Biochemist: What surface of the target does this binder cover?

Structural biologist: Mostly β-strands and their adjoining loops, on a WYL domain-containing protein from Halalkalibacter. All structures and effects here come from a computer model's assessment of the interface, not from measurement.

Biochemist: The target sequence is: MEQLLKNSIKEKRMLEMIYQAADGSLSQRIVRIKTFNELHVVAYCYERKGFRMFRLDRILSVQYVRGNREKQVY

The starting nanobody, numbered sequentially along its chain, is: QVQLQESGGGLVQAGGSLRLSCTASGRTSSIEAMGWFRQAPGKEREFVATVFLFIDSTDYADSVKGRFTISRDNAKNTVYLQMNSLKPEDTAVYYCAASLEGGDRREPAYDYWGQGTQVTVSS

Co-folded model of the target and the binder:
Amino acid sequence: MEQLLKNSIKEKRMLEMIYQAADGSLSQRIVRIKTFNELHVVAYCYERKGFRMFRLDRILSVQYVRGNREKQVY
Amino acid sequence: QVQLQESGGGLVQAGGSLRLSCTASGRTSSIEAMGWFRQAPGKEREFVATVFLFIDSTDYADSVKGRFTISRDNAKNTVYLQMNSLKPEDTAVYYCAASLEGGDRREPAYDYWGQGTQVTVSS
């Protein structure tokens, strides 16, 4: 995951993220990564039209957005 | 569980500066982001700036980029909005907001709001 996040920042590409919230609910987000550290990610969320912070340990999968999308399994 | 108290609003001439403060109290350890919104009479509340507390990142509305700076003092649970080069269009009630769960909520995921502080910029 870390290398994908680094590459997406350099390439300025969108990611499809599956995120599990604190209450256990799942969501699919289209995001553009701004920065991250060992525990957290800040990304622009296109559906929410704003930057949000995500916990790395709650990101279930990320993958590049393309015509036929595939989840990255963790 | 979290209370937010704004201060620093007032009347200022165009081109001038103000610094707003917002102090959080209560159960502050789970606050993930703090930010500022503003609402002019007859308009919808709009985003101004946010700072994330567990990662070094800030964000600004396009209309204030280069003029406003958000910063934080974690020891005091306080965020600041330095407003420079103020314009009459910046006149609004400014609200502090705090989010406990950055990725978990719909837009914008702010769970707590202050009462607001008036900023008036005269010509």

Each step mutates the incumbent, the best nanobody so far. Is binding preserved with T58Q in CDR2 and R105V in CDR3?

Structural biologist: Yes, predicted binding is essentially preserved. Neither the start nor the variant has a reliable pose, so there are no contacts to interpret. The start remains the incumbent.

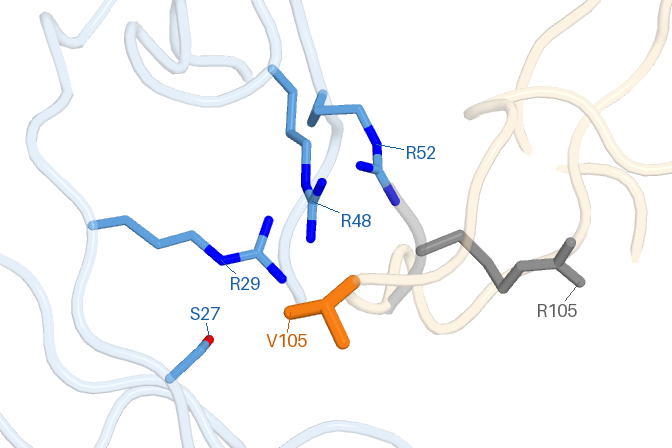
R105V near target S27, R29, R48 and R52, with the old side chain gray, the new one orange and target residues blue. These views use one predicted model apiece and draw its polar contacts as dashes; only those that persist from model to model count as bonds in the text.

Biochemist: Does the I55L variant, in CDR2, lose affinity?

Structural biologist: Yes, predicted affinity is lost. Leucine moves the side chain's branch outward, but with the pose still uncertain, contacts can't explain the drop. We keep isoleucine.

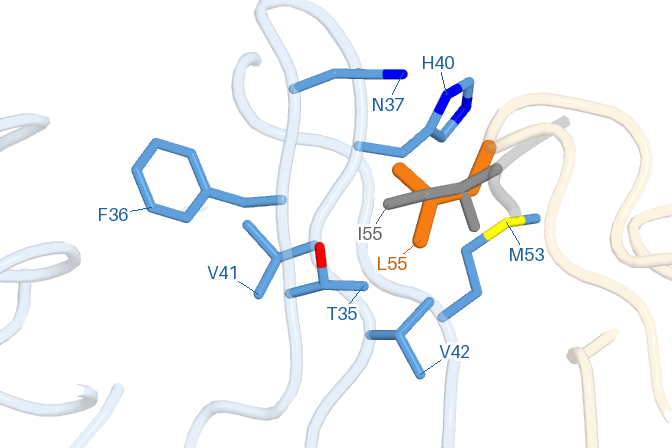
I55L near target H40, V42 and M53.

Biochemist: Do F52M and F54S together make the binder stickier?

Structural biologist: No, it is predicted to be less sticky. CDR2 gives up aromatic surface, but there is no dependable pose, and neither mutation can be blamed individually. Both are dropped.

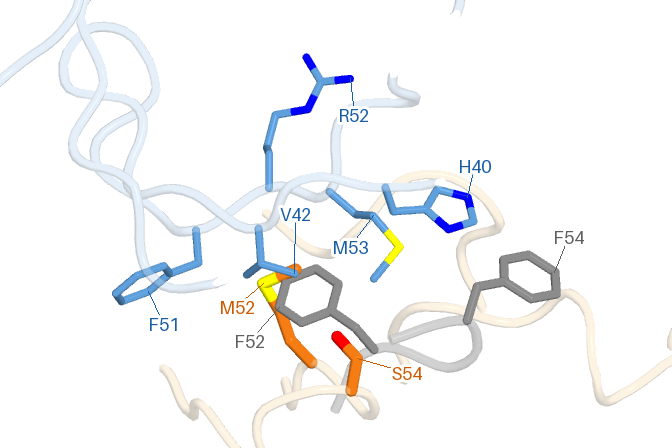
F52M and F54S near target H40, V42, F51 and M53.

Biochemist: Is binding preserved with G102E and G103P in CDR3?

Structural biologist: Yes, it is essentially preserved in the prediction. Replacing glycines should stiffen the loop, but its placement remains unresolved. The incumbent stands.

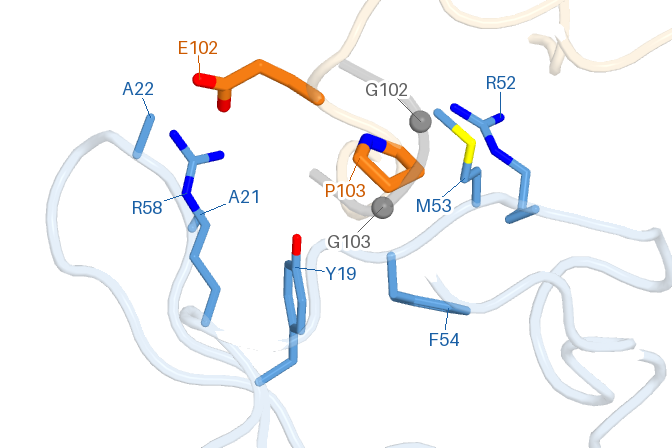
G102E and G103P near target A21, R52, M53 and R58.

Biochemist: Does the variant with I55V and R106Q lose affinity?

Structural biologist: No, it gains a great deal of predicted affinity, and a well-defined pose appears. Binder V55 nestles against target H40, V42 and M53, while Q106 in CDR3 rests on target R48 and hydrogen-bonds to it. Valine may fit better, and glutamine may relieve repulsion between arginines, but the credit can't be divided. This becomes the incumbent.

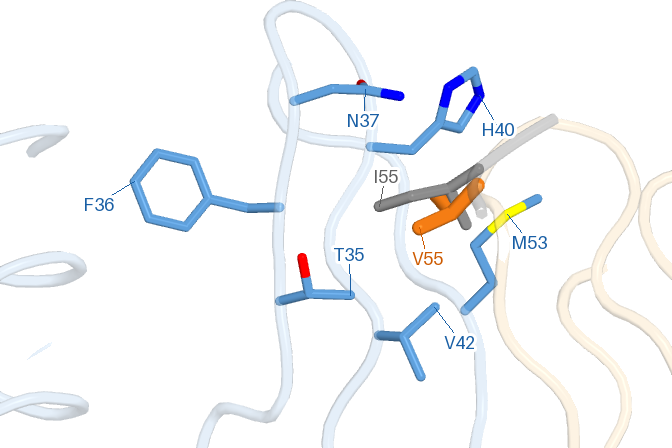
I55V near target N37, H40, V42 and M53.

Biochemist: Do F52G and S57N in CDR2 make it stickier?

Structural biologist: No, it is predicted to be far less sticky. In the incumbent, binder F52 lies across target V42, F51, R52 and M53, and binder S57 touches V42 and hydrogen-bonds to target K34. The variant has no reliable pose. Removing the ring could leave a cavity, though asparagine may also contribute. We keep neither.

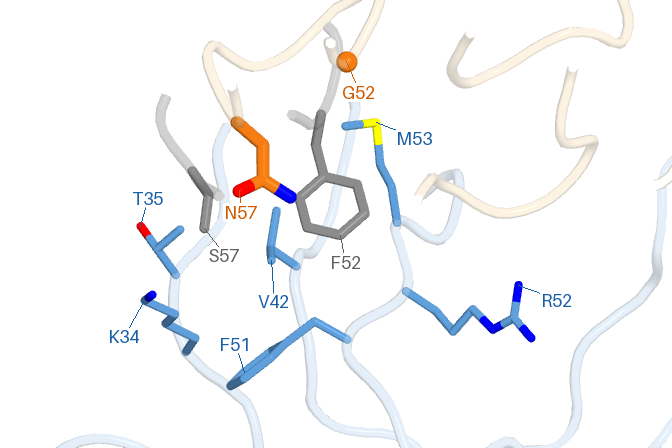
F52G and S57N near target K34, V42, F51 and M53.

Biochemist: Is binding preserved with D59W in CDR2 and R105Y in CDR3?

Structural biologist: No, predicted binding is greatly reduced. Binder D59 normally sits against target F51 and hydrogen-bonds to its backbone, while binder R105 leans on target G50. With the aromatics, the pose becomes uncertain. Either might crowd this strand, and both are discarded.

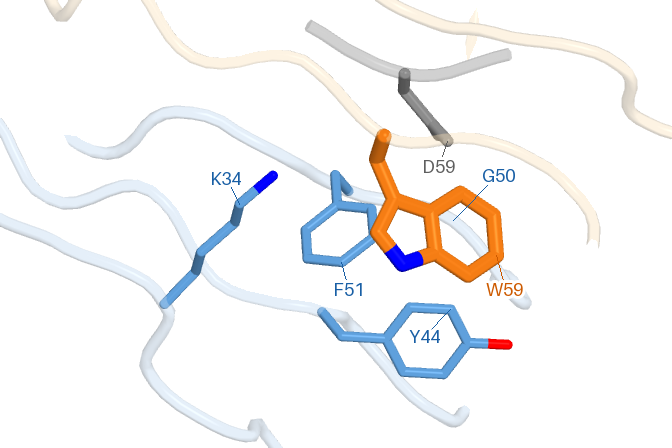
D59W near target K34, Y44, G50 and F51.

Biochemist: Does F54S on its own lose affinity?

Structural biologist: Yes, the predicted loss is large. Like phenylalanine, serine touches target H40 and M53 and makes a backbone hydrogen bond to target N37. It even adds a hydrogen bond to H40, although binder E101 slips off target A21. The local contacts don't readily explain so large a drop. F54 stays.

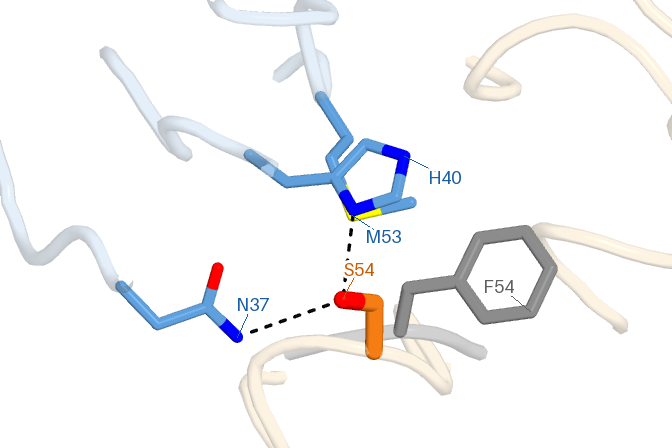
F54S near target N37, H40 and M53.

Biochemist: Does P108D in CDR3 make the binder stickier?

Structural biologist: Yes, stickier in the prediction. Proline has no persistent target contact, whereas aspartate forms a salt bridge with target R48. Binder D104 also settles against R48, and Q106 gains a hydrogen bond to its backbone. The added negative charge seems to gather the loop around this arginine. This is the new incumbent.

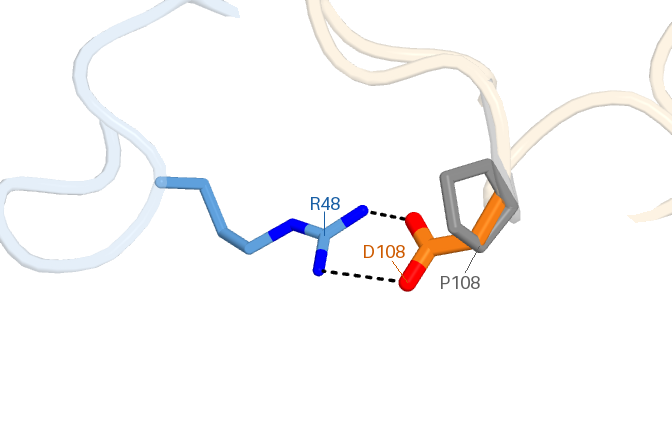
P108D beside target R48.

Biochemist: Is binding preserved in the E32I variant, in CDR1?

Structural biologist: No, predicted binding falls sharply. Both side chains touch target M53, but binder Q106 loses its hydrogen bond to the target R48 backbone. Glutamate may suit this basic neighbourhood, which includes target R55, though the contacts give no clear explanation. We retain E32.

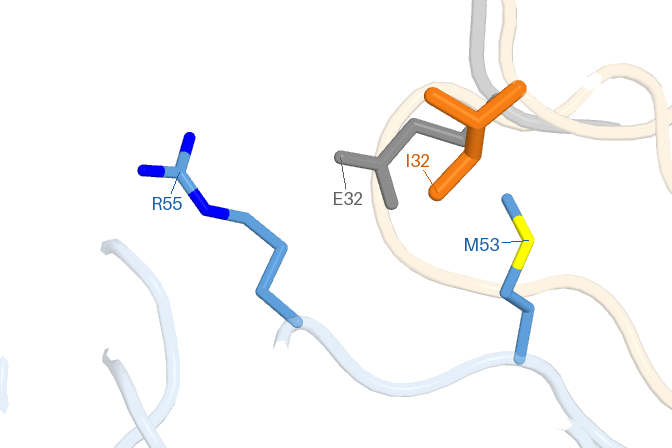
E32I near target M53 and R55.

Biochemist: Does the F54D variant lose affinity?

Structural biologist: No, predicted affinity is preserved. Aspartate keeps the backbone bond to target N37 and the packing against target H40 and M53, and adds hydrogen bonds to N37 and H40. So the ring is dispensable; perhaps aspartate's polar bonds compensate better than serine's. With no clear gain, F54 stays.

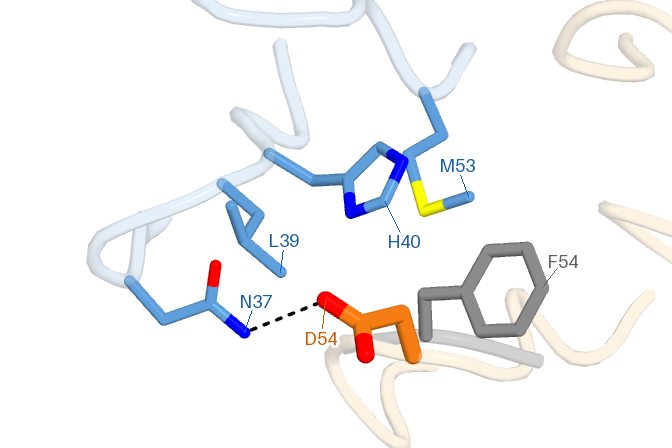
F54D near target N37, L39, H40 and M53.

Biochemist: Does G103D in CDR3 make it stickier?

Structural biologist: No, it is predicted to be much less sticky. Glycine only grazes target F51, R52 and M53. Aspartate forms salt bridges with target R48 and R52, and binder D104 gains packing and hydrogen bonds with F51. However, binder D59 loses its bond to the F51 backbone, and binder E101 loses its hold on target A21 and the A22 backbone. The new bridges seem to cost the loop its original fit, so glycine remains.

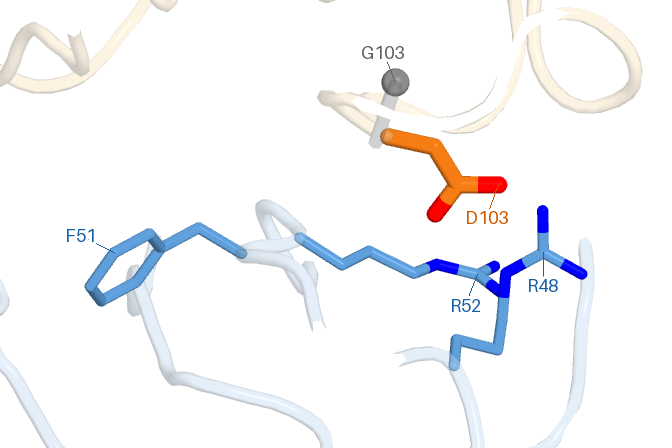
G103D near target R48, F51 and R52.

Biochemist: Is binding preserved in the V55E variant?

Structural biologist: No, predicted binding is greatly reduced. Valine's seat on target H40, V42 and M53 gives way to an uncertain pose. A carboxylate is probably costly to bury in that largely nonpolar patch. We keep valine.

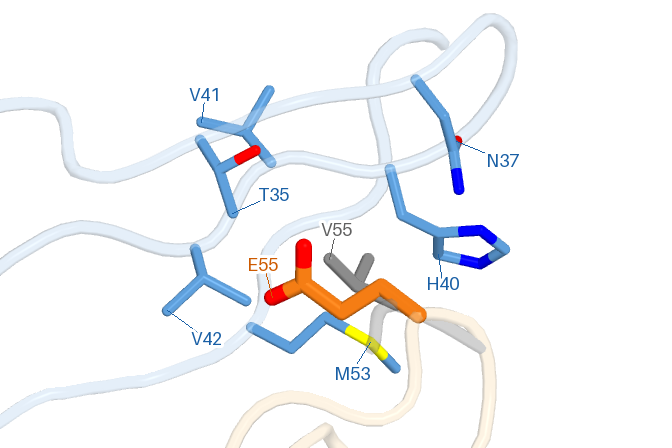
V55E, laid onto the earlier design's pose, near target H40, V42 and M53.

Biochemist: Does the R105L variant lose affinity?

Structural biologist: Yes, predicted affinity is lost. Leucine keeps arginine's contact with target G50 and adds target K49, but binder D59 loses its bond to the target F51 backbone. In this pose, arginine may help position nearby residues. It stays.

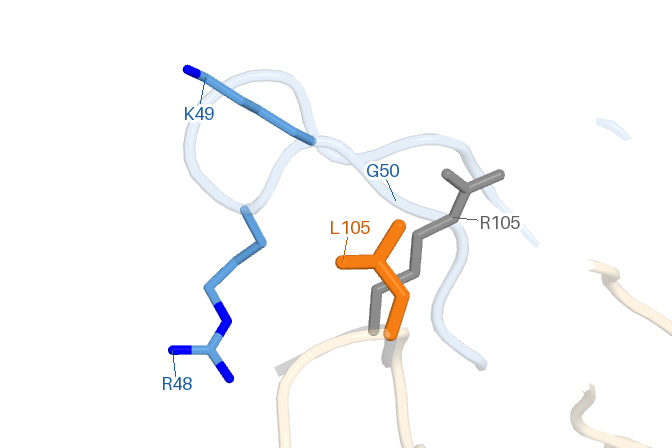
R105L near target R48, K49 and G50.

Biochemist: Do S57E and G103H together make the binder stickier?

Structural biologist: No, far less sticky in the prediction. Binder position 57 swaps its hydrogen bond to target K34 for a salt bridge, and moves from target V42 to T35. Binder H103 presses on target R52, to which binder E101 gains a backbone hydrogen bond. But E101 leaves target A21 and A22, and binder D59 again loses its bond to target F51. This resembles G103D, though either mutation could be responsible. Both are dropped.

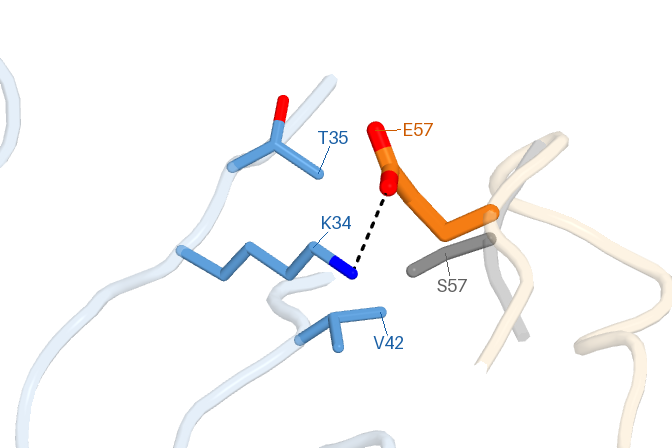
S57E near target K34, T35 and V42.

Biochemist: Is binding preserved with Y110W in CDR3?

Structural biologist: It is preserved and improved, by prediction. Neither ring makes lasting contact with the target, so the interface doesn't explain the gain. Tryptophan might support the loop's shape. This becomes the incumbent.

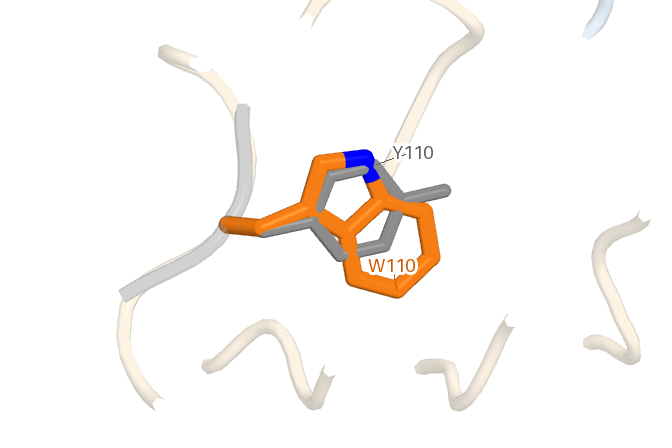
Y110W, with no target residue close enough to be drawn.

Biochemist: Does the G102S variant lose affinity?

Structural biologist: Yes, predicted affinity drops. Glycine pairs backbone to backbone with target M53. Serine touches target R52 and M53 and bonds to the M53 backbone, but that original pairing is gone, and binder E101 no longer rests on target A22. In this pose, even a small side chain may shift the loop. Glycine stays.

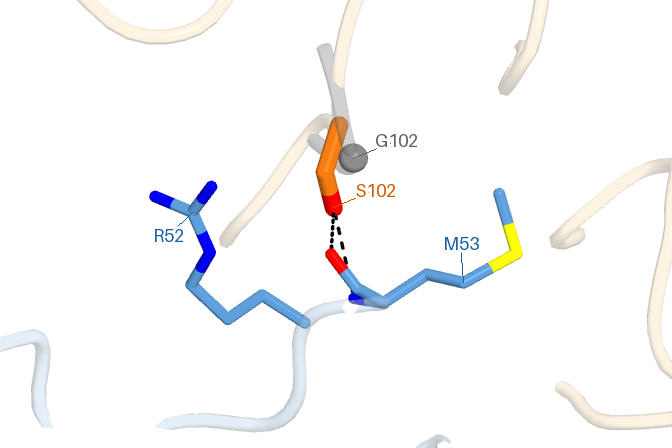
G102S near target R52 and M53.

Biochemist: Which design comes out best overall?

Structural biologist: The one carrying I55V, R106Q, P108D and Y110W. It has a confidently modelled interface and far better predicted binding than the start.

Its sequence is: QVQLQESGGGLVQAGGSLRLSCTASGRTSSIEAMGWFRQAPGKEREFVATVFLFVDSTDYADSVKGRFTISRDNAKNTVYLQMNSLKPEDTAVYYCAASLEGGDRQEDAWDYWGQGTQVTVSS

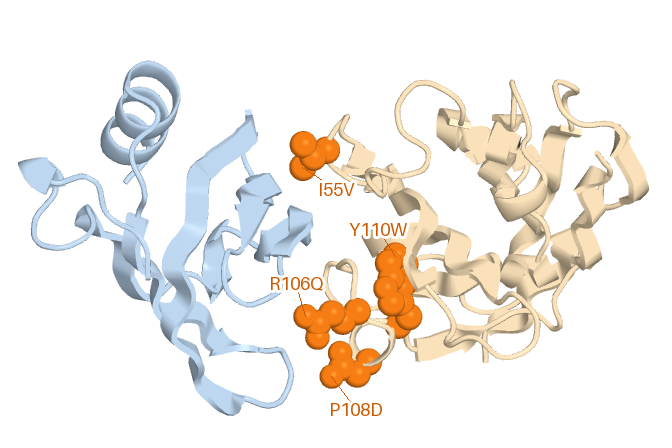
The final complex, with the target pale blue, the binder pale orange and side chains that differ from the start as orange spheres.

Biochemist: So what does this target want from a binder?

Structural biologist: The predictions favor nonpolar cover for target V42 and M53, supplied by binder F52 and a compact V55. Binder position 54 accepts phenylalanine or aspartate beside target N37 and H40. Binder S57 and the T58 backbone hydrogen-bond to target K34, and binder D59 to the target F51 backbone.

In CDR3, they favor acidic and neutral polar groups around target R48, from binder D104, Q106 and D108. Binder E101 holds target A21 and A22 and forms a salt bridge with target R58. Glycines at binder positions 102 and 103 appear to let the loop lie close, and tryptophan is preferred at 110.

On the binder, they argue against glutamate at 55, serine at 54, and trading E32 or R105 for the hydrophobic residues tried in this pose. They also disfavor new salt bridges that come at the expense of the contacts made by binder D59 and E101.